# Reading a binder interface, one substitution at a time

The target is a DRTGG domain-containing protein from a Spirochaetaceae bacterium, and the sequence shown may be only one domain of it. The binder is a minibinder of 80 residues.

Target sequence: MTVEEIVKIVNGSIVTSTDISHNHAVSYGFASDLMSDVLTVTADQVLLITGLSNAQTVRTAMMSDIHVVLFGRNKKVTAEMRSLAEQNEIVLLSTAYSVFRAAGELYRAGLKPIF

Starting binder: MNEELKKFEKRLEKLAKEVVKELKKGEEEGLNRLIKTIADIFAEAKKVPVDEDDKEDKRRRNRIRKRLAFFYKQLLEKMQ

Predicted structure:
């Protein structure tokens, strides 16, 4: 599943530079607001779906080798978050959908669970 | 050959001592400072070039990254 497909499915937007989005695809989804739990994810091509929009989330994604993060509920994405993400080849996405709705729509569209 | 990875291993030994010290203190400022420091070191280590055919150096880089992620997780759990 490509970044463009994710954005269409969740009626979202890319909030980092689009130059890097062409190189990122995902096969799995993981929805969590608990960053210590995100660190247990070892699979490749994982989309993190979360309501926790802060720099720590972006650092956690970097530590977990996650390259695509979707923030629910139109949470603000700060300049610090964008800079961290772009420096580490991470694409940040935003949607008005709740985490549950975003995860549900992506699951129905074929995104696979990890657990 | 890969002297950069050896330098990171030495930094990890010093970092482990600081992690233990700050976990015992339990002070949010110290924990947050280490979280940021560990993330910065992880980003530096990711940039170290490794010959993809050199299995030993790939294992060293992977161990460094895993050790950093472990420290990061411990600090996060202390704050949560």
């Amino acid at each position: 599943m490509t970044v463009e497909e994710i954005v269409k499915i969740v009626n979202g937007s890319i909030v980092t530079s689009t130059d890097i989005s062409h190189n990122h695809a995902v096969s799995y989804g993981f929805a969590s607001d608990l960053m210590s739990d995100v660190l247990t994810v070892t699979a490749d091509q994982v989309l993190l779906i979360t309501g926790l929009s802060n720099a720590q989330t972006v650092r956690t994604a970097m530590m977990s080798d996650i390259h695509v993060v979707l923030f629910g509920r139109n949470k603000k994405v700060t300049a610090e978050m964008r800079s961290l993400a772009e420096q580490n080849e991470i694409v940040l996405l935003s949607t008005a959908y709740s985490v549950f709705r975003a995860a549900g729509e992506l699951y129905r569209a074929g995104l696979k669970p990890i657990f | 050959m890969n002297e950069e990875l050896k330098k990171f291993e030495k930094r990890l030994e010093k970092l482990a001592k600081e992690v233990v010290k700050e976990l015992k203190k339990g002070e949010e400022e110290g924990l947050n400072r280490l979280i940021k420091t560990i993330a910065d070191i992880f980003a530096e280590a990711k940039k170290v070039p490794v010959d993809e055919d050199d299995k030993e150096d790939k294992r060293r880089r992977n161990r460094i990254r895993k050790r950093l992620a472990f420290f990061y997780k411990q600090l996060l759990e202390k704050m949560q």

The site lies mostly on the target's helices. It mixes oily side chains (Met35, Leu39, Met62, Met63) with polar ones (Ser36, Thr40, Gln56, Thr60) and the positively charged Arg59. Leu34 and Asp65 sit in loops at the same site.

The binder meets it with helices 2 and 3. On helix 2, Lys36 and Ala39 lie near the target's Arg59, Phe42 covers Met62 and Met63, and Lys46 forms a salt bridge with Asp65. On helix 3, Tyr72, Lys73, Leu76 and Glu77 face the target, followed by Gln80 in the tail.

Everything here is computed, structures and outcomes alike: a model's own confidence in the interface stands in for binding, and nothing has been measured. Each variant is compared with the running best, which at first is the starting design.

## Y72L with L68V

Two helix 3 positions change together: Tyr72 becomes leucine and Leu68 becomes valine. Can a purely oily pair serve here?

Prediction: a large loss, so the starting design stays the running best. Tyr72 rests on the target's Leu39, Arg59, Thr60 and Met63, and its side chain hydrogen-bonds to Thr60 and to the backbone of Gln56. Leu68 only grazes Met63. The model finds no reliable placement for the new pair. Leucine cannot form tyrosine's hydrogen bonds, which may contribute, but the two substitutions are not separated.

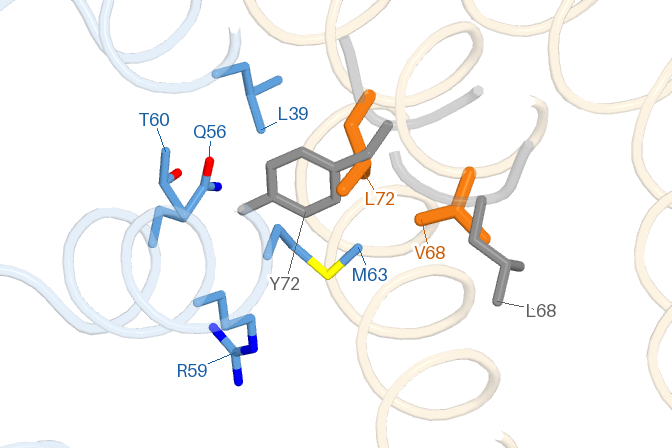
Close-up of Y72L and L68V with the target's Leu39, Gln56, Arg59, Thr60 and Met63; the old side chains are gray, the new ones orange and the target's residues blue. Here and below, any dashes link polar atoms that lie close in one sampled model; a bond that most other predictions lack is treated as absent in the text.

## Y72Q with K73Y

Now Tyr72 becomes glutamine while its helix 3 neighbor Lys73 becomes tyrosine. What happens when the aromatic ring moves along by one residue?

Prediction: no real change, and the running best stands. Gln72 keeps contact with the target's Leu39 and Met63 but gives up Arg59, Thr60 and both hydrogen bonds. Tyr73 touches Ser36 where Lys73 touched Leu39. Leu76 also reaches Ser36, and Glu77 gains a hydrogen bond to it. These gains may offset the losses.

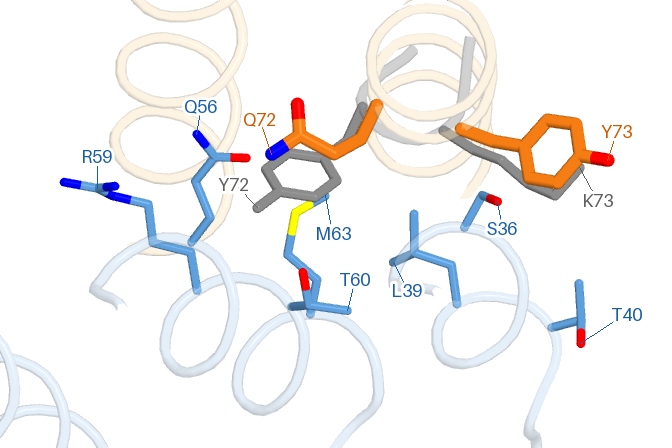
Close-up of Y72Q and K73Y with the target's Ser36, Leu39, Thr40, Gln56, Arg59, Thr60 and Met63.

## L76Y

Leu76, near the end of helix 3, becomes tyrosine. Is a larger, aromatic side chain with a hydroxyl group welcome at this spot?

Prediction: a plain loss, leaving the running best as it was. Tyr76 touches the same target residues as Leu76 did, Met35 and Gln56. The difference shows up around it: Tyr72 loses its hydrogen bond to the backbone of Gln56, and Gln80 loses its bond to Ser36. The bulkier ring probably disturbs its neighbors.

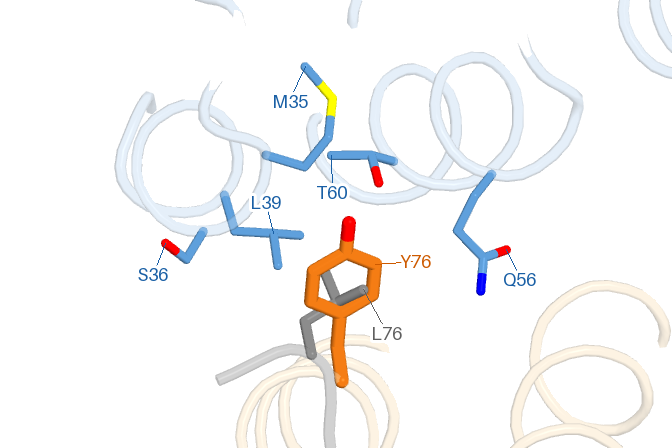
Close-up of L76Y with the target's Met35, Ser36, Leu39, Gln56 and Thr60.

## K36E

On helix 2, Lys36 sits close to the target's Arg59, and both are positively charged. Glutamate reverses the binder's charge. Does that pay off?

Prediction: about even, so the substitution is not carried forward. Lys36 is a like-charge neighbor of Arg59, yet Glu36 only skims that residue and forms no salt bridge in the model. An opposite charge probably helps little when the contact is this slight.

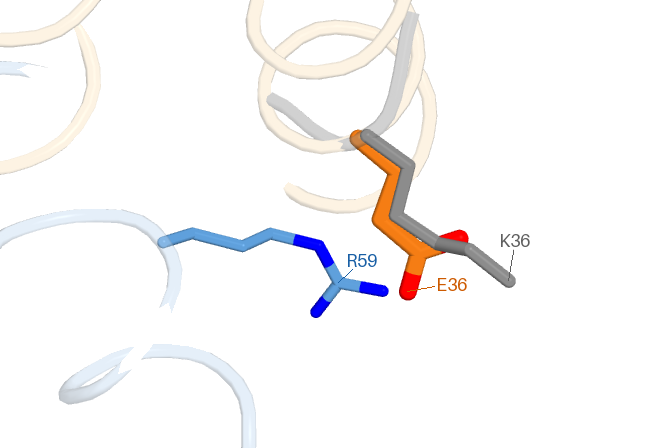
Close-up of K36E with the target's Arg59.

## Y72Q with Q80E

Glutamine returns at position 72, this time paired with a change in the tail, where Gln80 becomes glutamate. How does this pairing compare with the starting design?

Prediction: a plain gain, and this variant becomes the running best. Gln72 again keeps only the target's Leu39 and Met63. Glu80 stays against Leu34 and keeps its hydrogen bond to Ser36, while its side chain adds bonds to the backbone of Met35 and Ser36. Elsewhere, Ile35 reaches Gln56, Leu76 reaches Ser36, and Lys73 trades Leu39 for Thr40. The added hydrogen bonds are a likely source of the gain, though neither substitution was tried alone.

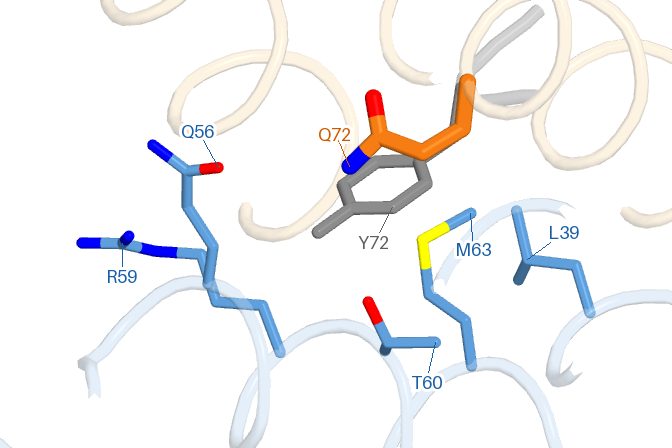
Close-up of Y72Q with the target's Leu39, Gln56, Arg59, Thr60 and Met63.

## E77R

Glu77, on the last stretch of helix 3, becomes arginine, swapping a negative charge for a positive one. Does the site care?

Prediction: hardly any difference, and the running best remains. Both Glu77 and Arg77 lie against the target's Ser36, while Lys73 loses its touch on Thr40. Serine is small and uncharged, so it probably has little preference between the two charges.

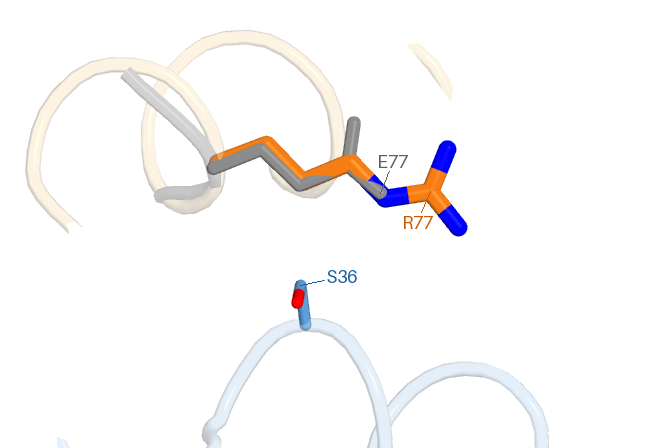
Close-up of E77R with the target's Ser36.

## E77H with E80I

Position 77 changes again, now to histidine, and Glu80 in the tail becomes isoleucine. Can the tail trade its charge for an oily side chain?

Prediction: a severe loss, so neither substitution is kept. In the running best, Glu77 touches the target's Ser36, while Glu80 rests on Leu34 and bonds to Ser36 and to the backbone of Met35 and Ser36. The variant has no dependable pose. Isoleucine's side chain cannot hydrogen-bond, a plausible part of the trouble, but histidine changed at the same time.

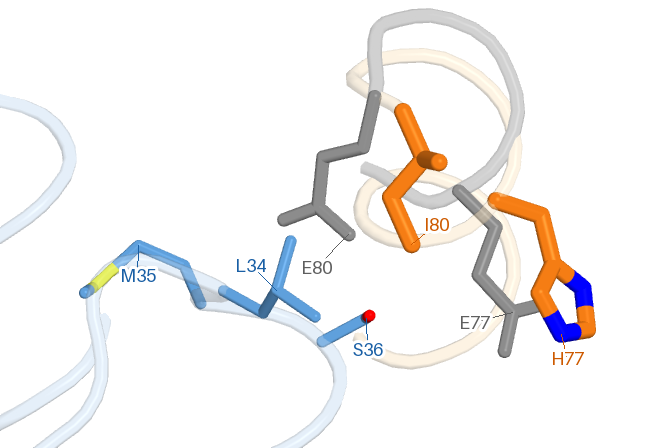
Close-up of E80I and E77H, laid onto the earlier design's pose, with the target's Leu34, Met35 and Ser36.

## E77P with E80R

The same two positions change once more: Glu77 becomes proline and Glu80 becomes arginine. What do a helix-disrupting residue and a reversed charge do together?

Prediction: another large loss, with the running best unchanged. The contacts at stake are those of Glu77 with the target's Ser36 and of Glu80 with Leu34, Met35 and Ser36, and the model no longer places either residue with confidence. Proline fits poorly inside a helix, which may matter here, but the pair cannot be untangled.

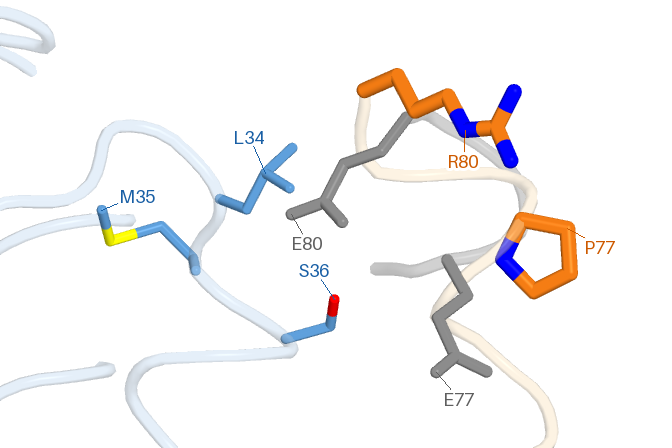
Close-up of E80R and E77P, laid onto the earlier design's pose, with the target's Leu34, Met35 and Ser36.

## L76A

Leu76 is cut back to alanine, with nothing else altered. How much does this one oily side chain matter?

Prediction: a great deal, since the loss is large and the running best stays. Leu76 lies against the target's Met35 and Ser36, and with Ala76 the model offers no trustworthy pose. Because this is a single substitution, the loss belongs to it. Alanine probably leaves too little oily surface to cover Met35.

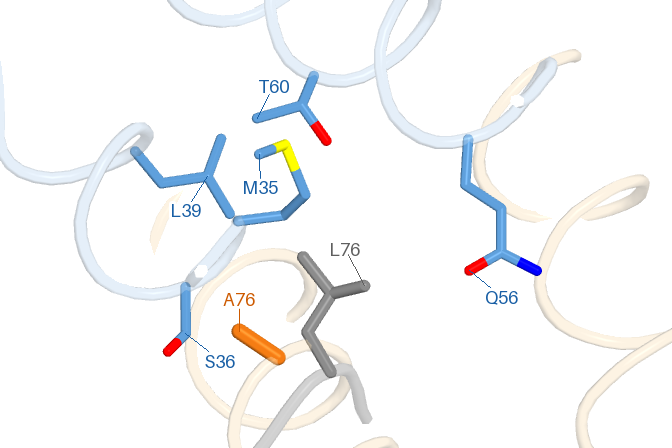
Close-up of L76A, laid onto the earlier design's pose, with the target's Met35, Ser36, Leu39, Gln56 and Thr60.

## K36R with L68I

On helix 2, Lys36 becomes arginine, keeping its positive charge. On helix 3, Leu68 becomes isoleucine, keeping its oily character. Are two such conservative changes harmless?

Prediction: far from it; the loss is large and the running best holds. Lys36 lies against the target's Arg59 and Leu68 just reaches Met63, but the variant yields no pose to rely on. Arg36 would still set like charges side by side, a possible factor. The contacts do not explain so steep a fall, and the blame cannot be divided.

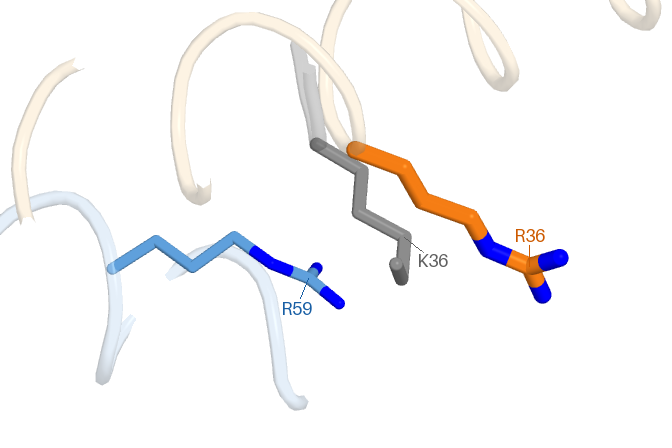
Close-up of K36R, laid onto the earlier design's pose, with the target's Arg59.

## M79H with E80I

Met79, at the end of helix 3, becomes histidine, and Glu80 becomes isoleucine. Met79 has no steady contact with the target. Does that make the pair safe?

Prediction: no, the loss is again large, and the running best is untouched. Glu80 carries the contacts here, to the target's Leu34, Met35 and Ser36, and the variant has no confident placement. Losing glutamate's hydrogen bonds is a reasonable suspect, but M79H may share the blame.

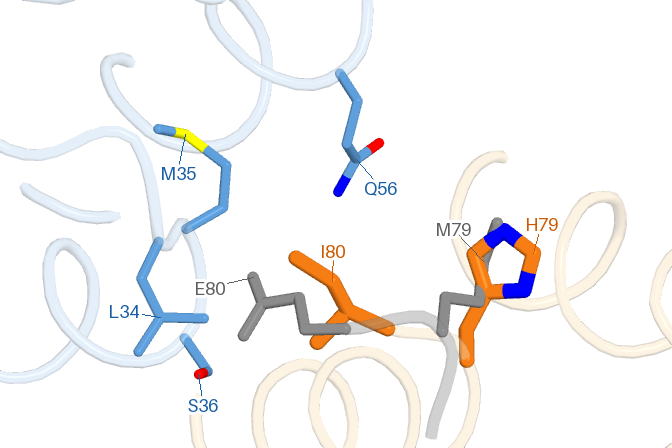
Close-up of E80I and M79H with the target's Leu34, Met35, Ser36 and Gln56.

## K47H

Lys47 on helix 2 becomes histidine. Neither side chain holds a steady contact with the target. Does the substitution register at all?

Prediction: essentially no change, so the running best is kept. With no lasting contact before or after, the interface gives little reason to expect a shift.

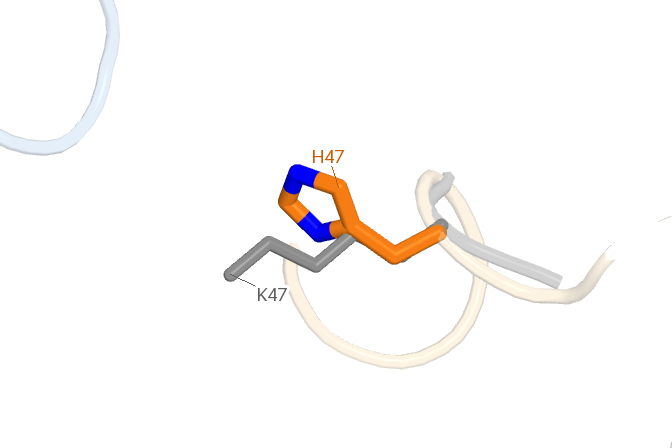
Close-up of K47H, with no target residue close enough to be drawn.

## Q72G

Gln72 in helix 3 becomes glycine, which has no side chain beyond a hydrogen. Can the interface close around the gap?

Prediction: it cannot, and the loss is large; the running best stays. Gln72 rests on the target's Leu39 and Met63, while Gly72 merely brushes Leu39. Ala39 picks up Met63, but Phe42 lets go of Met62. This substitution stands alone, so the loss is its own, probably because glycine offers no side chain to cover the oily patch.

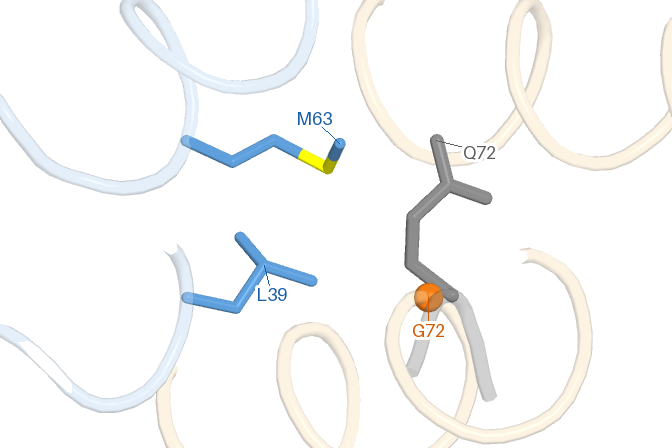
Close-up of Q72G with the target's Leu39 and Met63.

## F42Y with L68W and L76A

Three positions change: Phe42 on helix 2 becomes tyrosine, while on helix 3 Leu68 becomes tryptophan and Leu76 becomes alanine. Could added aromatic bulk make up for a trimmed leucine?

Prediction: no, this is a large loss and the running best remains. Phe42 covers the target's Met62 and Met63, Leu68 grazes Met63, and Leu76 touches Met35 and Ser36. None of the replacements is placed reliably. L76A alone already brought a large loss, so it may well contribute; the other two cannot be judged here.

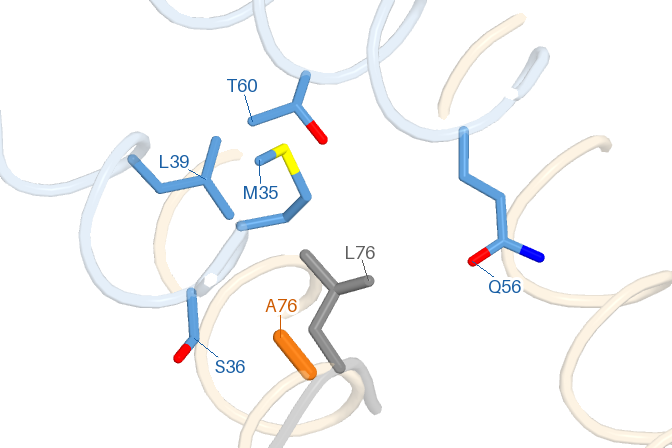
Close-up of L76A, laid onto the earlier design's pose, with the target's Met35, Ser36, Leu39, Gln56 and Thr60.

## L68G with L76M and E80D

Another triple: Leu68 becomes glycine, Leu76 becomes methionine, and Glu80 becomes aspartate, which keeps the charge on a shorter side chain. Do these gentler swaps at 76 and 80 hold up?

Prediction: not in this combination, which brings a large loss and leaves the running best in place. Met76 keeps the target's Met35 and Ser36 and adds Gln56. Asp80 keeps Leu34 and its bonds to Ser36, but drops the one to the backbone of Met35. Lys46 loses its salt bridge with Asp65, and Gln72 loses Met63. Aspartate's shorter reach may play a part, but no single substitution can be blamed.

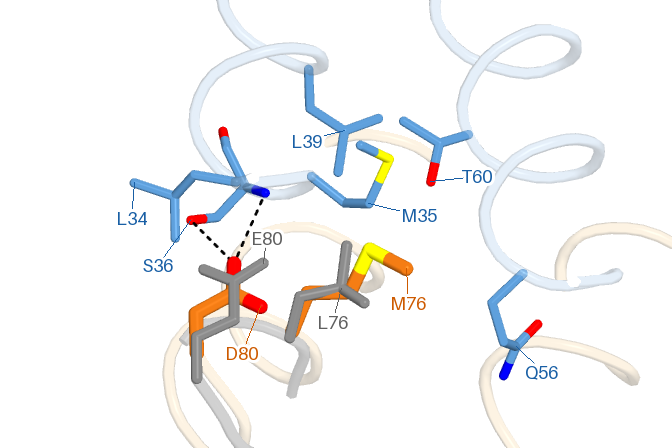
Close-up of L76M and E80D with the target's Leu34, Met35, Ser36, Leu39, Gln56 and Thr60.

## K36V

Position 36 on helix 2 comes up again, this time exchanging lysine for valine, small and uncharged. How does that sit beside Arg59?

Prediction: a plain gain, and the variant becomes the running best. Val36 still rests against the target's Arg59, as Lys36 did. It probably helps by keeping that contact without setting two positive charges together. Glu36, which also removed the clash but brought no gain in the starting design, hardly touched Arg59.

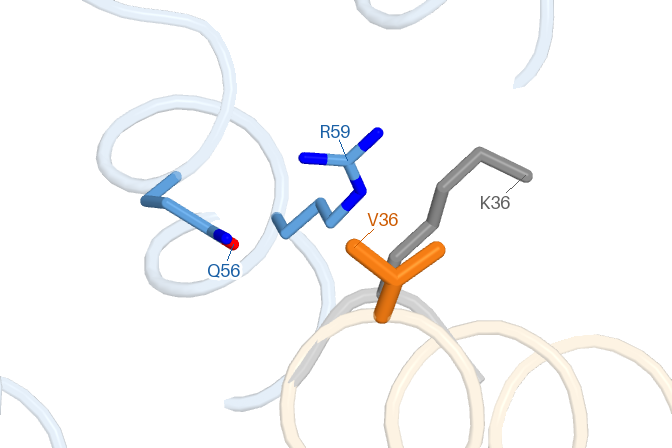
Close-up of K36V with the target's Gln56 and Arg59.

## K55L with R65K and A69I

Three helix 3 positions change: Lys55 becomes leucine, Arg65 becomes lysine, and Ala69 becomes isoleucine. Only position 69 comes near the target. Can such changes matter?

Prediction: yes, a plain gain, and the trio joins the running best. Yet the contacts scarcely move: Ile69, like Ala69, just reaches the target's Leu39 and Met63, and positions 55 and 65 have no steady contact before or after. The interface does not explain the gain, and credit cannot be assigned within the trio.

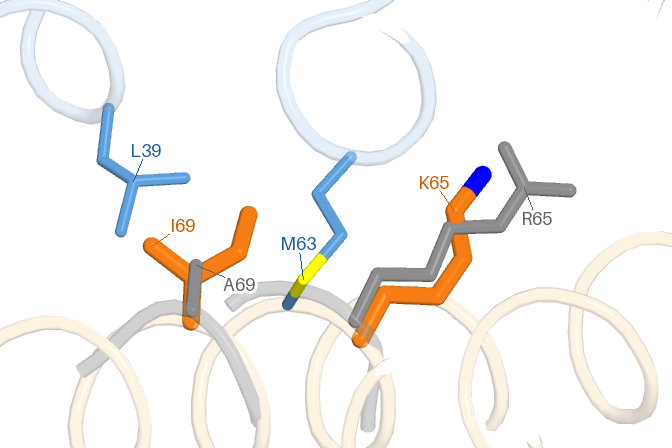
Close-up of A69I and R65K with the target's Leu39 and Met63.

## D51A with N62R

Asp51, in a loop, becomes alanine, and Asn62 on helix 3 becomes arginine. Both lie away from any steady contact with the target. Is there an effect?

Prediction: nothing notable, so the running best keeps its place. Neither position gains a lasting contact, in keeping with the flat result.

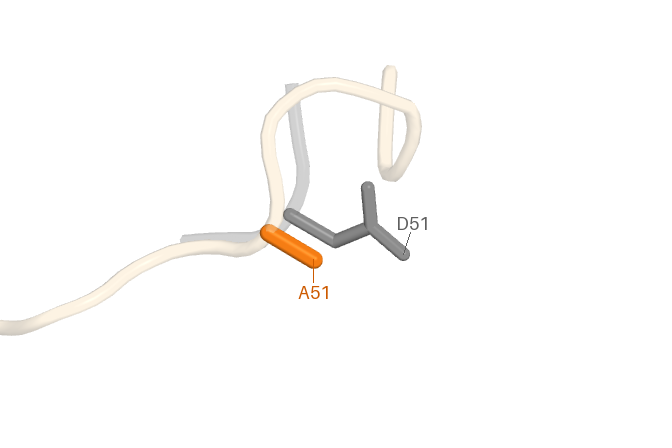
Close-up of D51A, with no target residue close enough to be drawn.

## The overall best

The best design is the one carrying Y72Q, Q80E, K36V, K55L, R65K and A69I. It is predicted to be far better than the starting design.

Final binder: MNEELKKFEKRLEKLAKEVVKELKKGEEEGLNRLIVTIADIFAEAKKVPVDEDDLEDKRRRNRIKKRLIFFQKQLLEKME

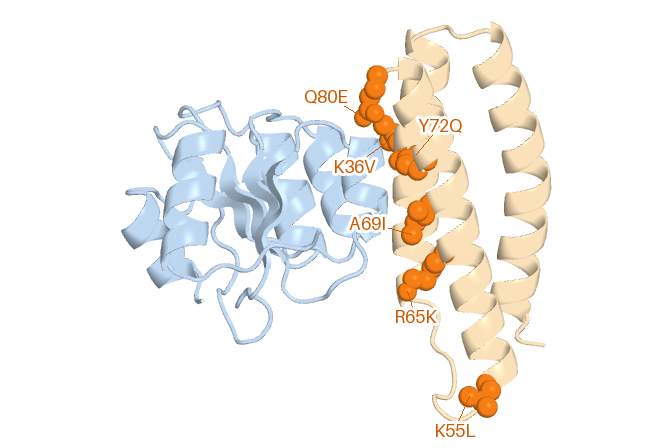
The whole final complex, with the target pale blue, the binder pale orange, and the side chains that differ from the start shown as orange spheres.

## What this target wants from a binder

The predictions favor an oily side chain of leucine's size at position 76, against the target's Met35, Ser36, Leu39 and Gln56. Alanine alone costs a great deal there and tyrosine costs plainly; methionine was seen only within a losing trio.

Position 72 needs a real side chain over Leu39 and Met63. Glutamine serves in the final design, and glycine fails on its own. Leucine failed only alongside a second substitution, so it remains unsettled.

At position 80, glutamate looks best suited, touching Leu34 and hydrogen-bonding around Met35 and Ser36. Every variant that replaced it lost heavily, but always with other changes, so the case is strong rather than proven.

Beside Arg59, position 36 favors small, uncharged valine over lysine; glutamate brought no gain, and arginine's poor showing is clouded by its partner. Phe42 covers Met62 and Met63 throughout the winning designs, though its only replacement came within a triple. Position 77 tolerates either charge against Ser36, while histidine and proline there were never tested alone.

Above all, avoid stripping side chains from the oily center of helix 3. Keep some humility, too: the K55L, R65K and A69I trio shows that a predicted gain can arrive with almost no visible change at the interface.